Scientist: The target is a MoaD/ThiS family protein from Pseudomonadota.

Target sequence: MKIKIKLFGNCKDIFHAPVLQINFAKGAKVKNIRNKLIEIIEKKYSSNKAYKDLIKKSAFCSEHDEIVNDTYVLNKDKMISIIPPIGGG

Starting binder: SLAERLLEEFLDEFMESVRRELGGFYGGFSPSDLRRYVRLYVKILLRREEEAKGSPLSEEELIRFFSYRFRKIFDYYRRKYREYLRRKRQ

Here is the predicted structure of the unmutated complex.
Amino acid sequence: MKIKIKLFGNCKDIFHAPVLQINFAKGAKVKNIRNKLIEIIEKKYSSNKAYKDLIKKSAFCSEHDEIVNDTYVLNKDKMISIIPPIGGG
Amino acid sequence: SLAERLLEEFLDEFMESVRRELGGFYGGFSPSDLRRYVRLYVKILLRREEEAKGSPLSEEELIRFFSYRFRKIFDYYRRKYREYLRRKRQ
Repeated sequence: MKIKIKLFGNCKDIFHAPVLQINFAKGAKVKNIRNKLIEIIEKKYSSNKAYKDLIKKSAFCSEHDEIVNDTYVLNKDKMISIIPPIGGG
Repeated sequence: SLAERLLEEFLDEFMESVRRELGGFYGGFSPSDLRRYVRLYVKILLRREEEAKGSPLSEEELIRFFSYRFRKIFDYYRRKYREYLRRKRQ
């Protein structure tokens, strides 16, 4: 399933984009999105600790602006937003 | 709800302050993207505050909570604006 990840705040600077588009297996959860973003940081950004910490501290919201936790199952979702702390938290 | 109404009122004031006092510098976002980002972030903080308390915040608690959080967020964007201006002068 193809998911658009809307990037806010410092996430836009880390990934150099306003949106990422990533394929996930059916039944994937928000935790899989978080883990994939951390994996990208490990592979492309020398495992930058501050970048990984930002992703770990970030919350996620559905297309309907509902806060979702890591156990949220991506069923009909086309877009999920990552909401990092403003000002480093 | 009361929390939603107050949030939108504080958010309106925040967006106007950014437009007026920070020269319309929205942190590198469109105005609508900044508004959405701040709304969602403050909603996340409110949820955490109410979970820690174990109950919804009262009207007085909401006003104090939003006043504090929007002040902190505005101060952050004021710093970003000053950095933006400094870099443009180079």

All structures and binding effects here come from computation, not measurement.

The first step is p.Arg47His, where the binder's second helix rests against target Ile67. True or false: predicted binding changes very little.

Colleague: True. Histidine also reaches Ile67, so this contact apparently doesn't need arginine. The starting design remains the running best.

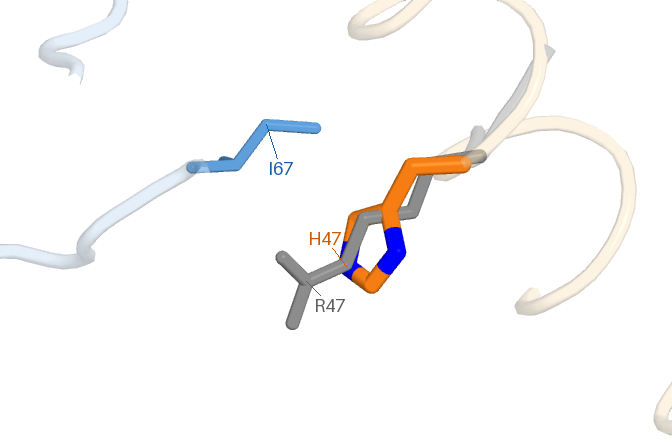
The p.Arg47His mutation beside target Ile67, with the old side chain gray, the new one orange and target residues blue. Each close-up shows one of several predicted models, with close polar atoms joined by dashes; some don't hold up in repeat predictions, and the text doesn't count them.

Scientist: Next come p.Tyr37Ser and p.Tyr77Glu together. Tyr37, in the second helix, contacts target Phe8, Gly9, Ile83, Pro84 and Ile86, and hydrogen-bonds to Pro84's backbone. Tyr77, in the third, touches Ile86. Tighter or looser predicted binding?

Colleague: Much looser. Both replacements only graze the target, and the bond to Pro84 disappears. Stripping aromatic cover from a hydrophobic patch probably hurts, though this step can't apportion the blame.

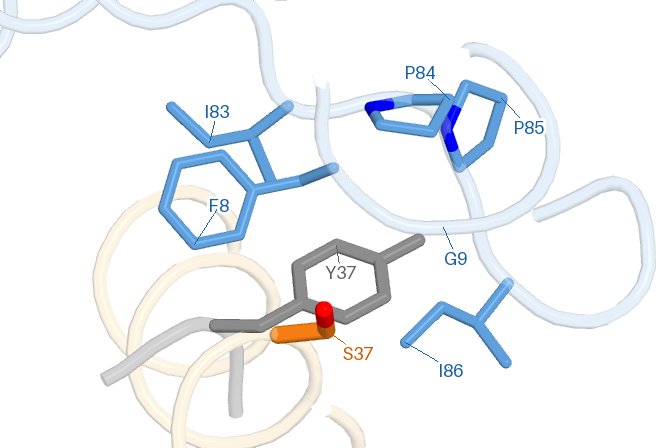
The p.Tyr37Ser mutation with target Phe8, Gly9 and Ile83 through Ile86.

Scientist: Binder Val18 and Arg89, in the first and third helices, have no lasting target contact. Is predicted binding better after p.Val18Ile with p.Arg89Gly, or not?

Colleague: Not better; about the same. Neither replacement engages the target either.

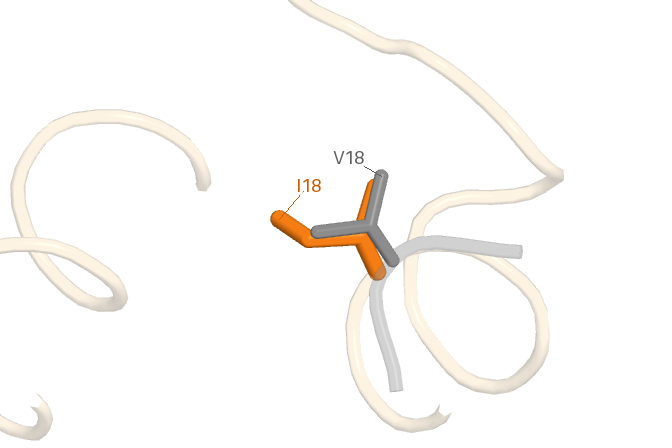
The p.Val18Ile mutation, with no target residue near enough to draw.

Scientist: Leu40, in the binder's second helix, nestles against target Cys61, Asp65 and Ile83. True or false: p.Leu40Val leaves predicted binding much as it is.

Colleague: True. Valine keeps those partners, suggesting that a smaller hydrophobic side chain suffices.

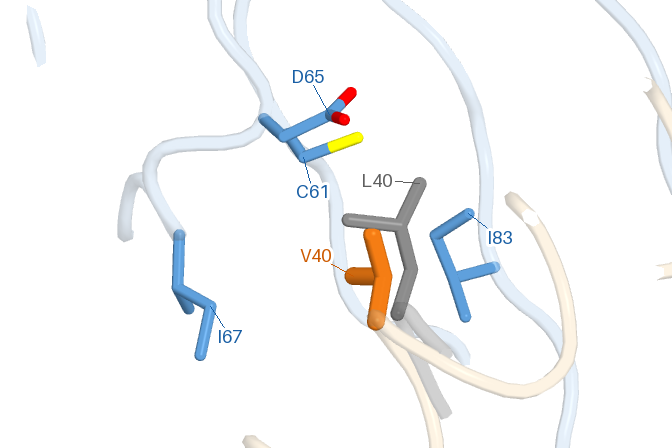
The p.Leu40Val mutation with target Cys61, Asp65, Ile67 and Ile83.

Scientist: Now p.Tyr37Leu alone, replacing the ring that spans target Phe8 and the loop around Pro84. Is the prediction tighter or looser?

Colleague: Far looser, and the binder's placement is too uncertain to describe contacts. Leucine lacks tyrosine's flat ring and hydroxyl, so hydrophobicity alone seems insufficient.

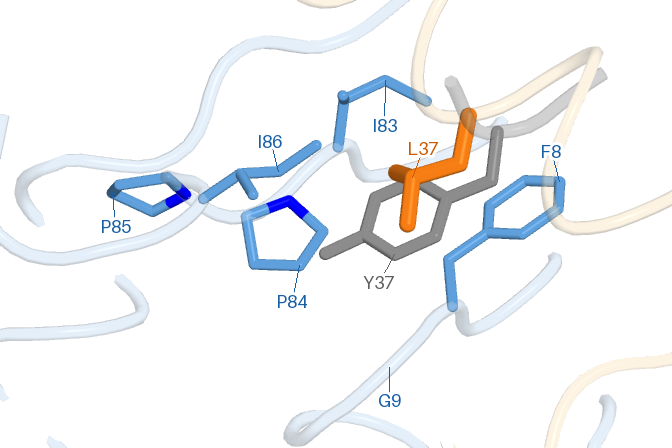
The p.Tyr37Leu mutation with target Phe8, Gly9 and Ile83 through Ile86.

Scientist: Take p.Tyr41Trp with p.Ile44Val, both in the second helix. Tyr41 touches target Pro85 and Ile86; Ile44 touches Ala59, Ile67 and Ile83. Is modelled binding better, or not?

Colleague: Better, yes, making this the running best. Trp41 covers target Ile83 through Ile86 and reaches Gly89, while Val44 keeps Ala59 and Ile67 but gives up Ile83. Binder Val38 also meets target Ile86. The broader ring may fill space the smaller valine frees, but neither mutation can take sole credit.

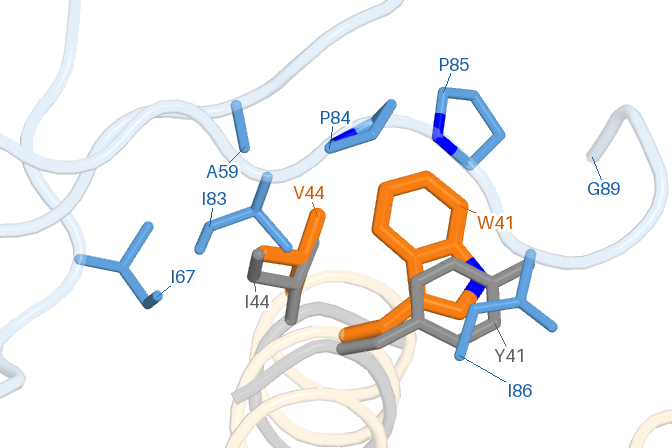
The p.Tyr41Trp and p.Ile44Val mutations with target Ala59, Ile67, Ile83 through Ile86, and Gly89.

Scientist: Binder Leu40 now touches target Phe8 as well as Cys61, Asp65 and Ile83. True or false: against the running best, p.Leu40Glu hardly alters predicted binding.

Colleague: False; it deteriorates. Glutamate still contacts Phe8 and Ile83 but brings negative charge close to Asp65, which loses its salt bridge with binder Arg36. Repulsion and a charge on a greasy surface are the likely costs.

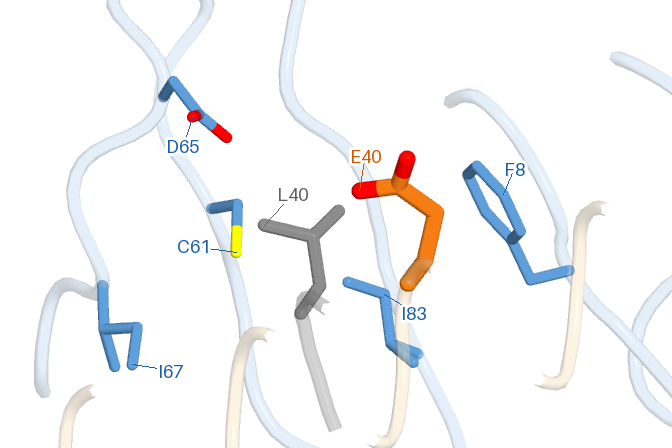
The p.Leu40Glu mutation with target Phe8, Cys61, Asp65, Ile67 and Ile83.

Scientist: What about p.Tyr37Met? The tyrosine still lies across the target's hydrophobic patch, bonded to Pro84's backbone. Tighter or looser in the model?

Colleague: Much looser. Methionine retains only Phe8 and Ile86. A flexible chain apparently can't replace the ring's coverage and the hydroxyl's bond.

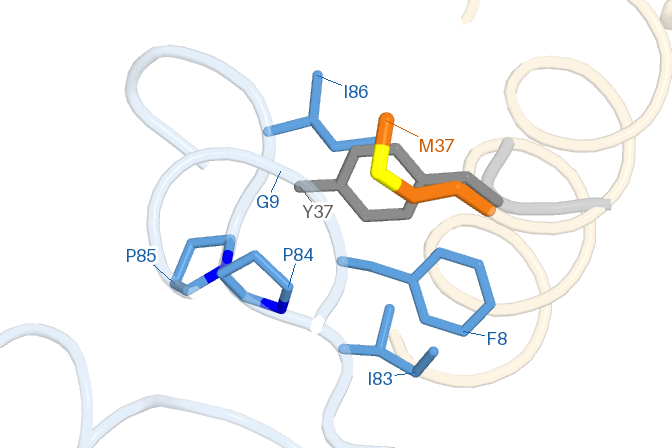
The p.Tyr37Met mutation with target Phe8, Gly9 and Ile83 through Ile86.

Scientist: Phe29, in a binder loop, just brushes target Gly9 and Lys12. Is binding predicted to be better after p.Phe29Asp, or not?

Colleague: Better, yes. Asp29 forms a salt bridge with Lys12, which also hydrogen-bonds to the backbone of binder Gly28. Binder Asp33 regains a salt bridge with target Lys6. An underused ring has become a complementary charge, plausibly explaining the gain. This becomes the running best.

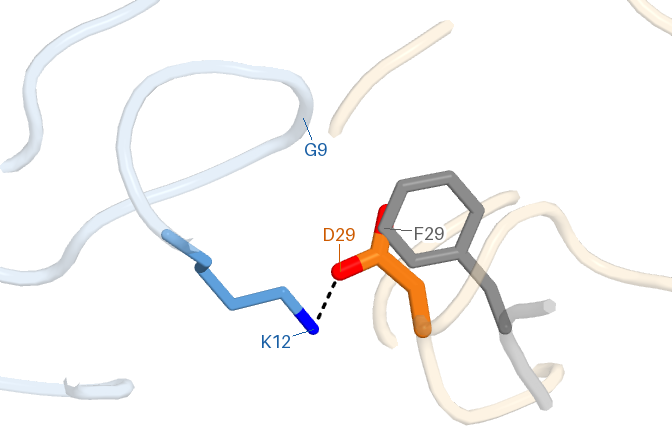
The p.Phe29Asp mutation with target Gly9 and Lys12.

Scientist: On that background comes p.Tyr37Leu again, with tyrosine's contacts from target Phe8 to Ile86 intact beforehand. True or false: predicted binding barely moves.

Colleague: False; it deteriorates sharply. Leucine touches only Phe8 and Ile83. Binder Trp41 picks up a hydrogen bond to target Pro84's backbone, but that doesn't compensate, suggesting tyrosine's fit matters as well as its bond.

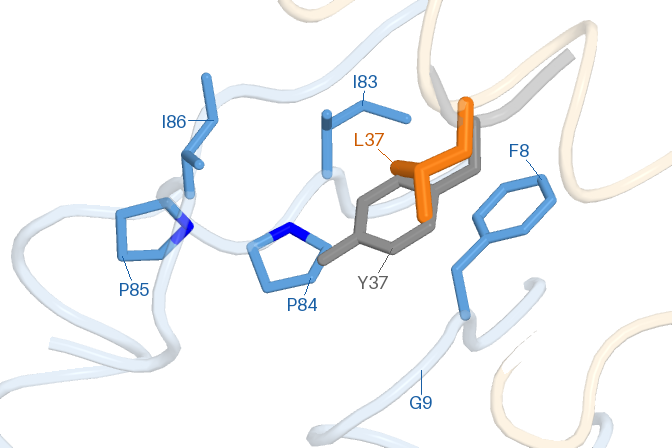
The p.Tyr37Leu mutation with target Phe8, Gly9 and Ile83 through Ile86.

Scientist: Consider p.Leu40Ala with p.Lys80Glu. Leu40 contacts target Cys61, Asp65 and Ile83; Lys80, in the third helix, has no regular target partner. Tighter or looser predicted binding?

Colleague: Neither, really. Ala40 keeps only Ile83, and Glu80 stays out of contact. Unless the mutations offset each other, bulk at position 40 seems less important than avoiding negative charge.

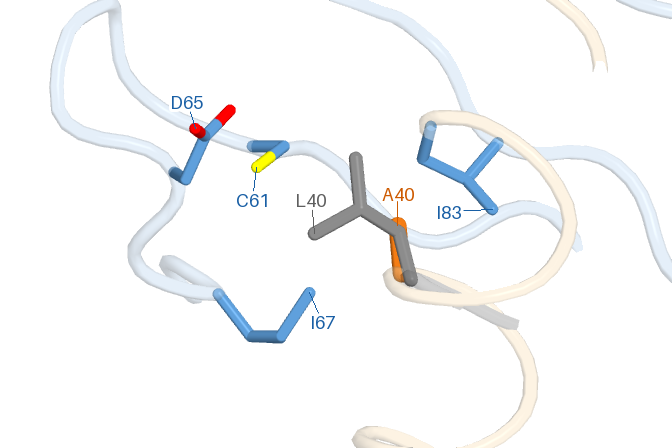
The p.Leu40Ala mutation with target Cys61, Asp65, Ile67 and Ile83.

Scientist: Arg19, in the binder's first helix, lies outside the interface. Is computed binding better after p.Arg19Glu, or not?

Colleague: Not better; essentially unchanged. Glutamate finds no target partner either, which probably explains why reversing the charge matters so little.

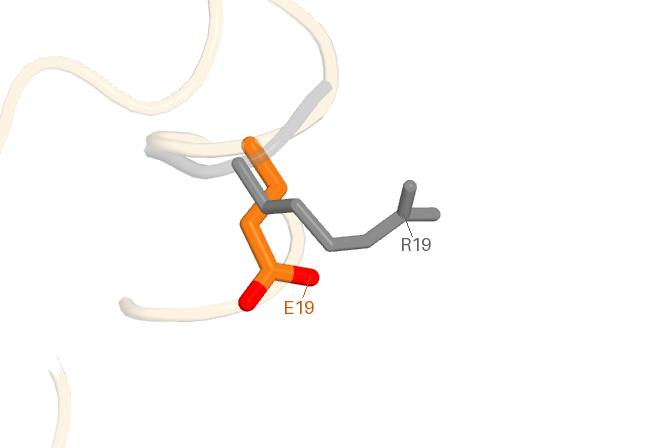
The p.Arg19Glu mutation, with no target residue near enough to draw.

Scientist: Lys43, in the binder's second helix, only skims target Asp65. True or false: p.Lys43Arg makes little predicted difference.

Colleague: True. Arginine hydrogen-bonds to Asp65's backbone, but binder Arg47 loses its bond to target Ile67's backbone, so the effects may cancel.

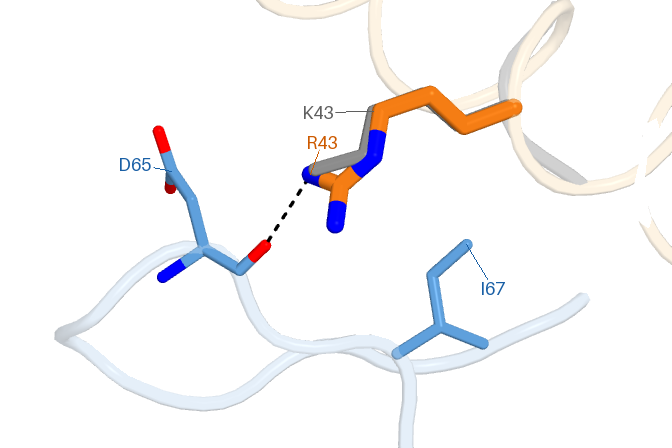
The p.Lys43Arg mutation with target Asp65 and Ile67.

Scientist: Then p.Leu2Ile, at a first-helix residue with no persistent target contact. Is the prediction tighter or looser?

Colleague: Neither, really. One hydrophobic side chain replaces another, still away from the interface.

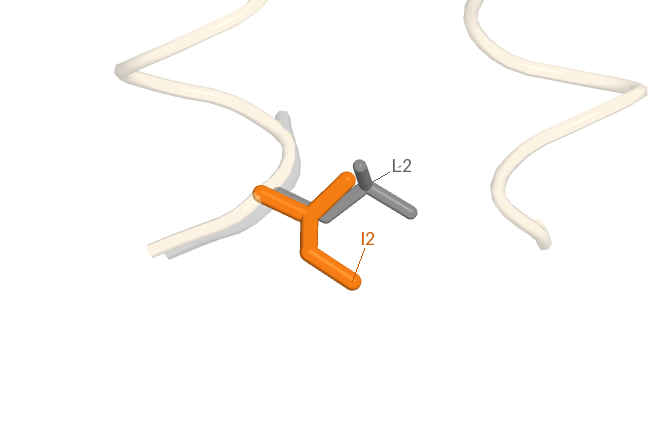
The p.Leu2Ile mutation, with no target residue near enough to draw.

Scientist: Arg36, in the binder's second helix, leans on target Phe8, forms a salt bridge with Asp65 and hydrogen-bonds to Ser81. Is predicted binding better after p.Arg36Gln, or not?

Colleague: Not better; about level. Glutamine keeps Phe8 and hydrogen-bonds to Asp65, so arginine's charge looks dispensable. The running best keeps Arg36.

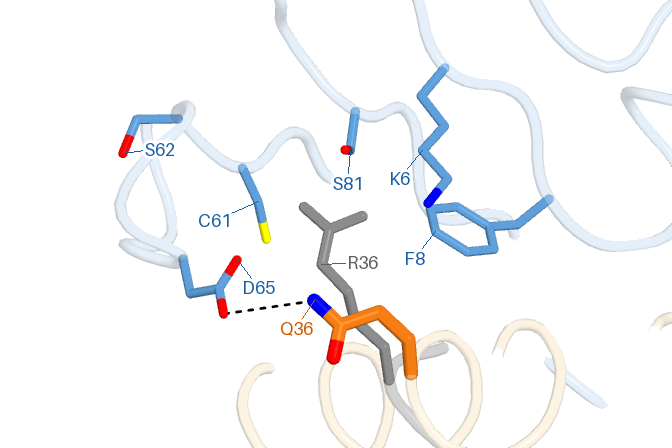
The p.Arg36Gln mutation with target Lys6, Phe8, Cys61, Ser62, Asp65 and Ser81.

Scientist: And p.Arg36Glu, replacing that same partner of target Phe8, Asp65 and Ser81? True or false: predicted binding changes very little.

Colleague: False; it improves, giving a new running best. Glu36 keeps only Phe8, but binder Arg39 and Lys43 now form salt bridges with target Asp65, and binder Leu40 regains Phe8. The binder's Gly28 and Asp33 lose their links to target Lys12 and Lys6. Since glutamine brings no gain, removing arginine isn't the whole explanation. The negative charge may help position the neighboring basic side chains, though the contacts don't establish that.

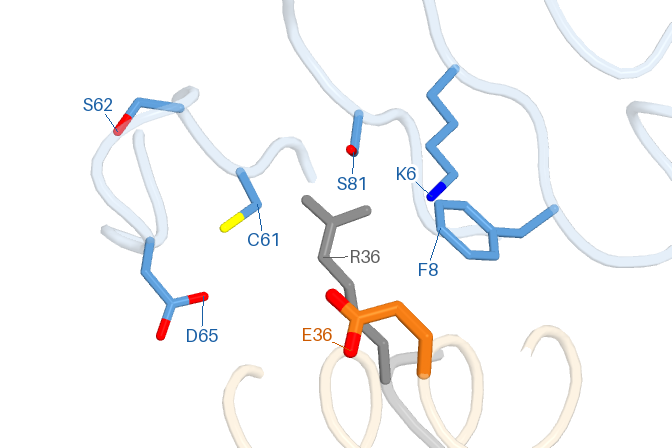
The p.Arg36Glu mutation with target Lys6, Phe8, Cys61, Ser62, Asp65 and Ser81.

Scientist: Which design comes out best overall?

Colleague: The one carrying p.Phe29Asp, p.Arg36Glu, p.Tyr41Trp and p.Ile44Val. It is predicted to bind far better than the start, with a confidently modelled interface.

Final binder: SLAERLLEEFLDEFMESVRRELGGFYGGDSPSDLREYVRLWVKVLLRREEEAKGSPLSEEELIRFFSYRFRKIFDYYRRKYREYLRRKRQ

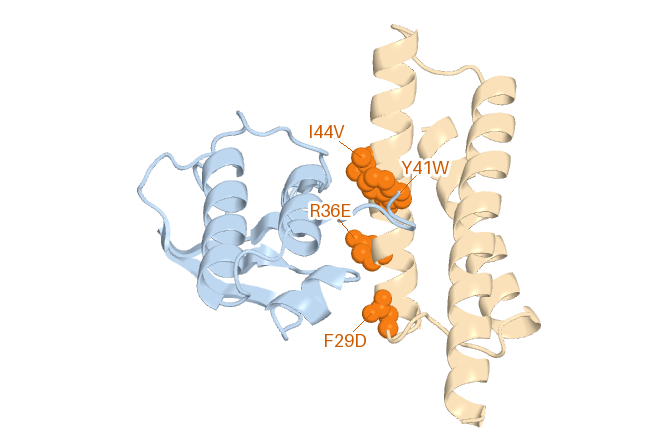
The final complex, with the target pale blue, the binder pale orange and side chains that differ from the start as orange spheres.

Scientist: So what does this target want from a binder?

Colleague: The predictions favor aromatic cover over target Phe8 and the stretch from Ile83 to Ile86. Binder Tyr37 is central, supplying both a ring and a hydrogen bond to the target's backbone. Trp41 extends that cover, favored together with Val44 against target Ala59 and Ile67. Binder Val38, Ile73 and Tyr76 surround target Ile86, while position 40 suits a nonpolar side chain and tolerates smaller ones.

Around that core, they favor an acid at binder position 29 facing target Lys12, and glutamate at 36, with basic residues at 39 and 43 pairing with target Asp65. They argue against replacing Tyr37 with a nonaromatic residue or putting negative charge at 40, and offer little reward for the mutations tried outside the interface.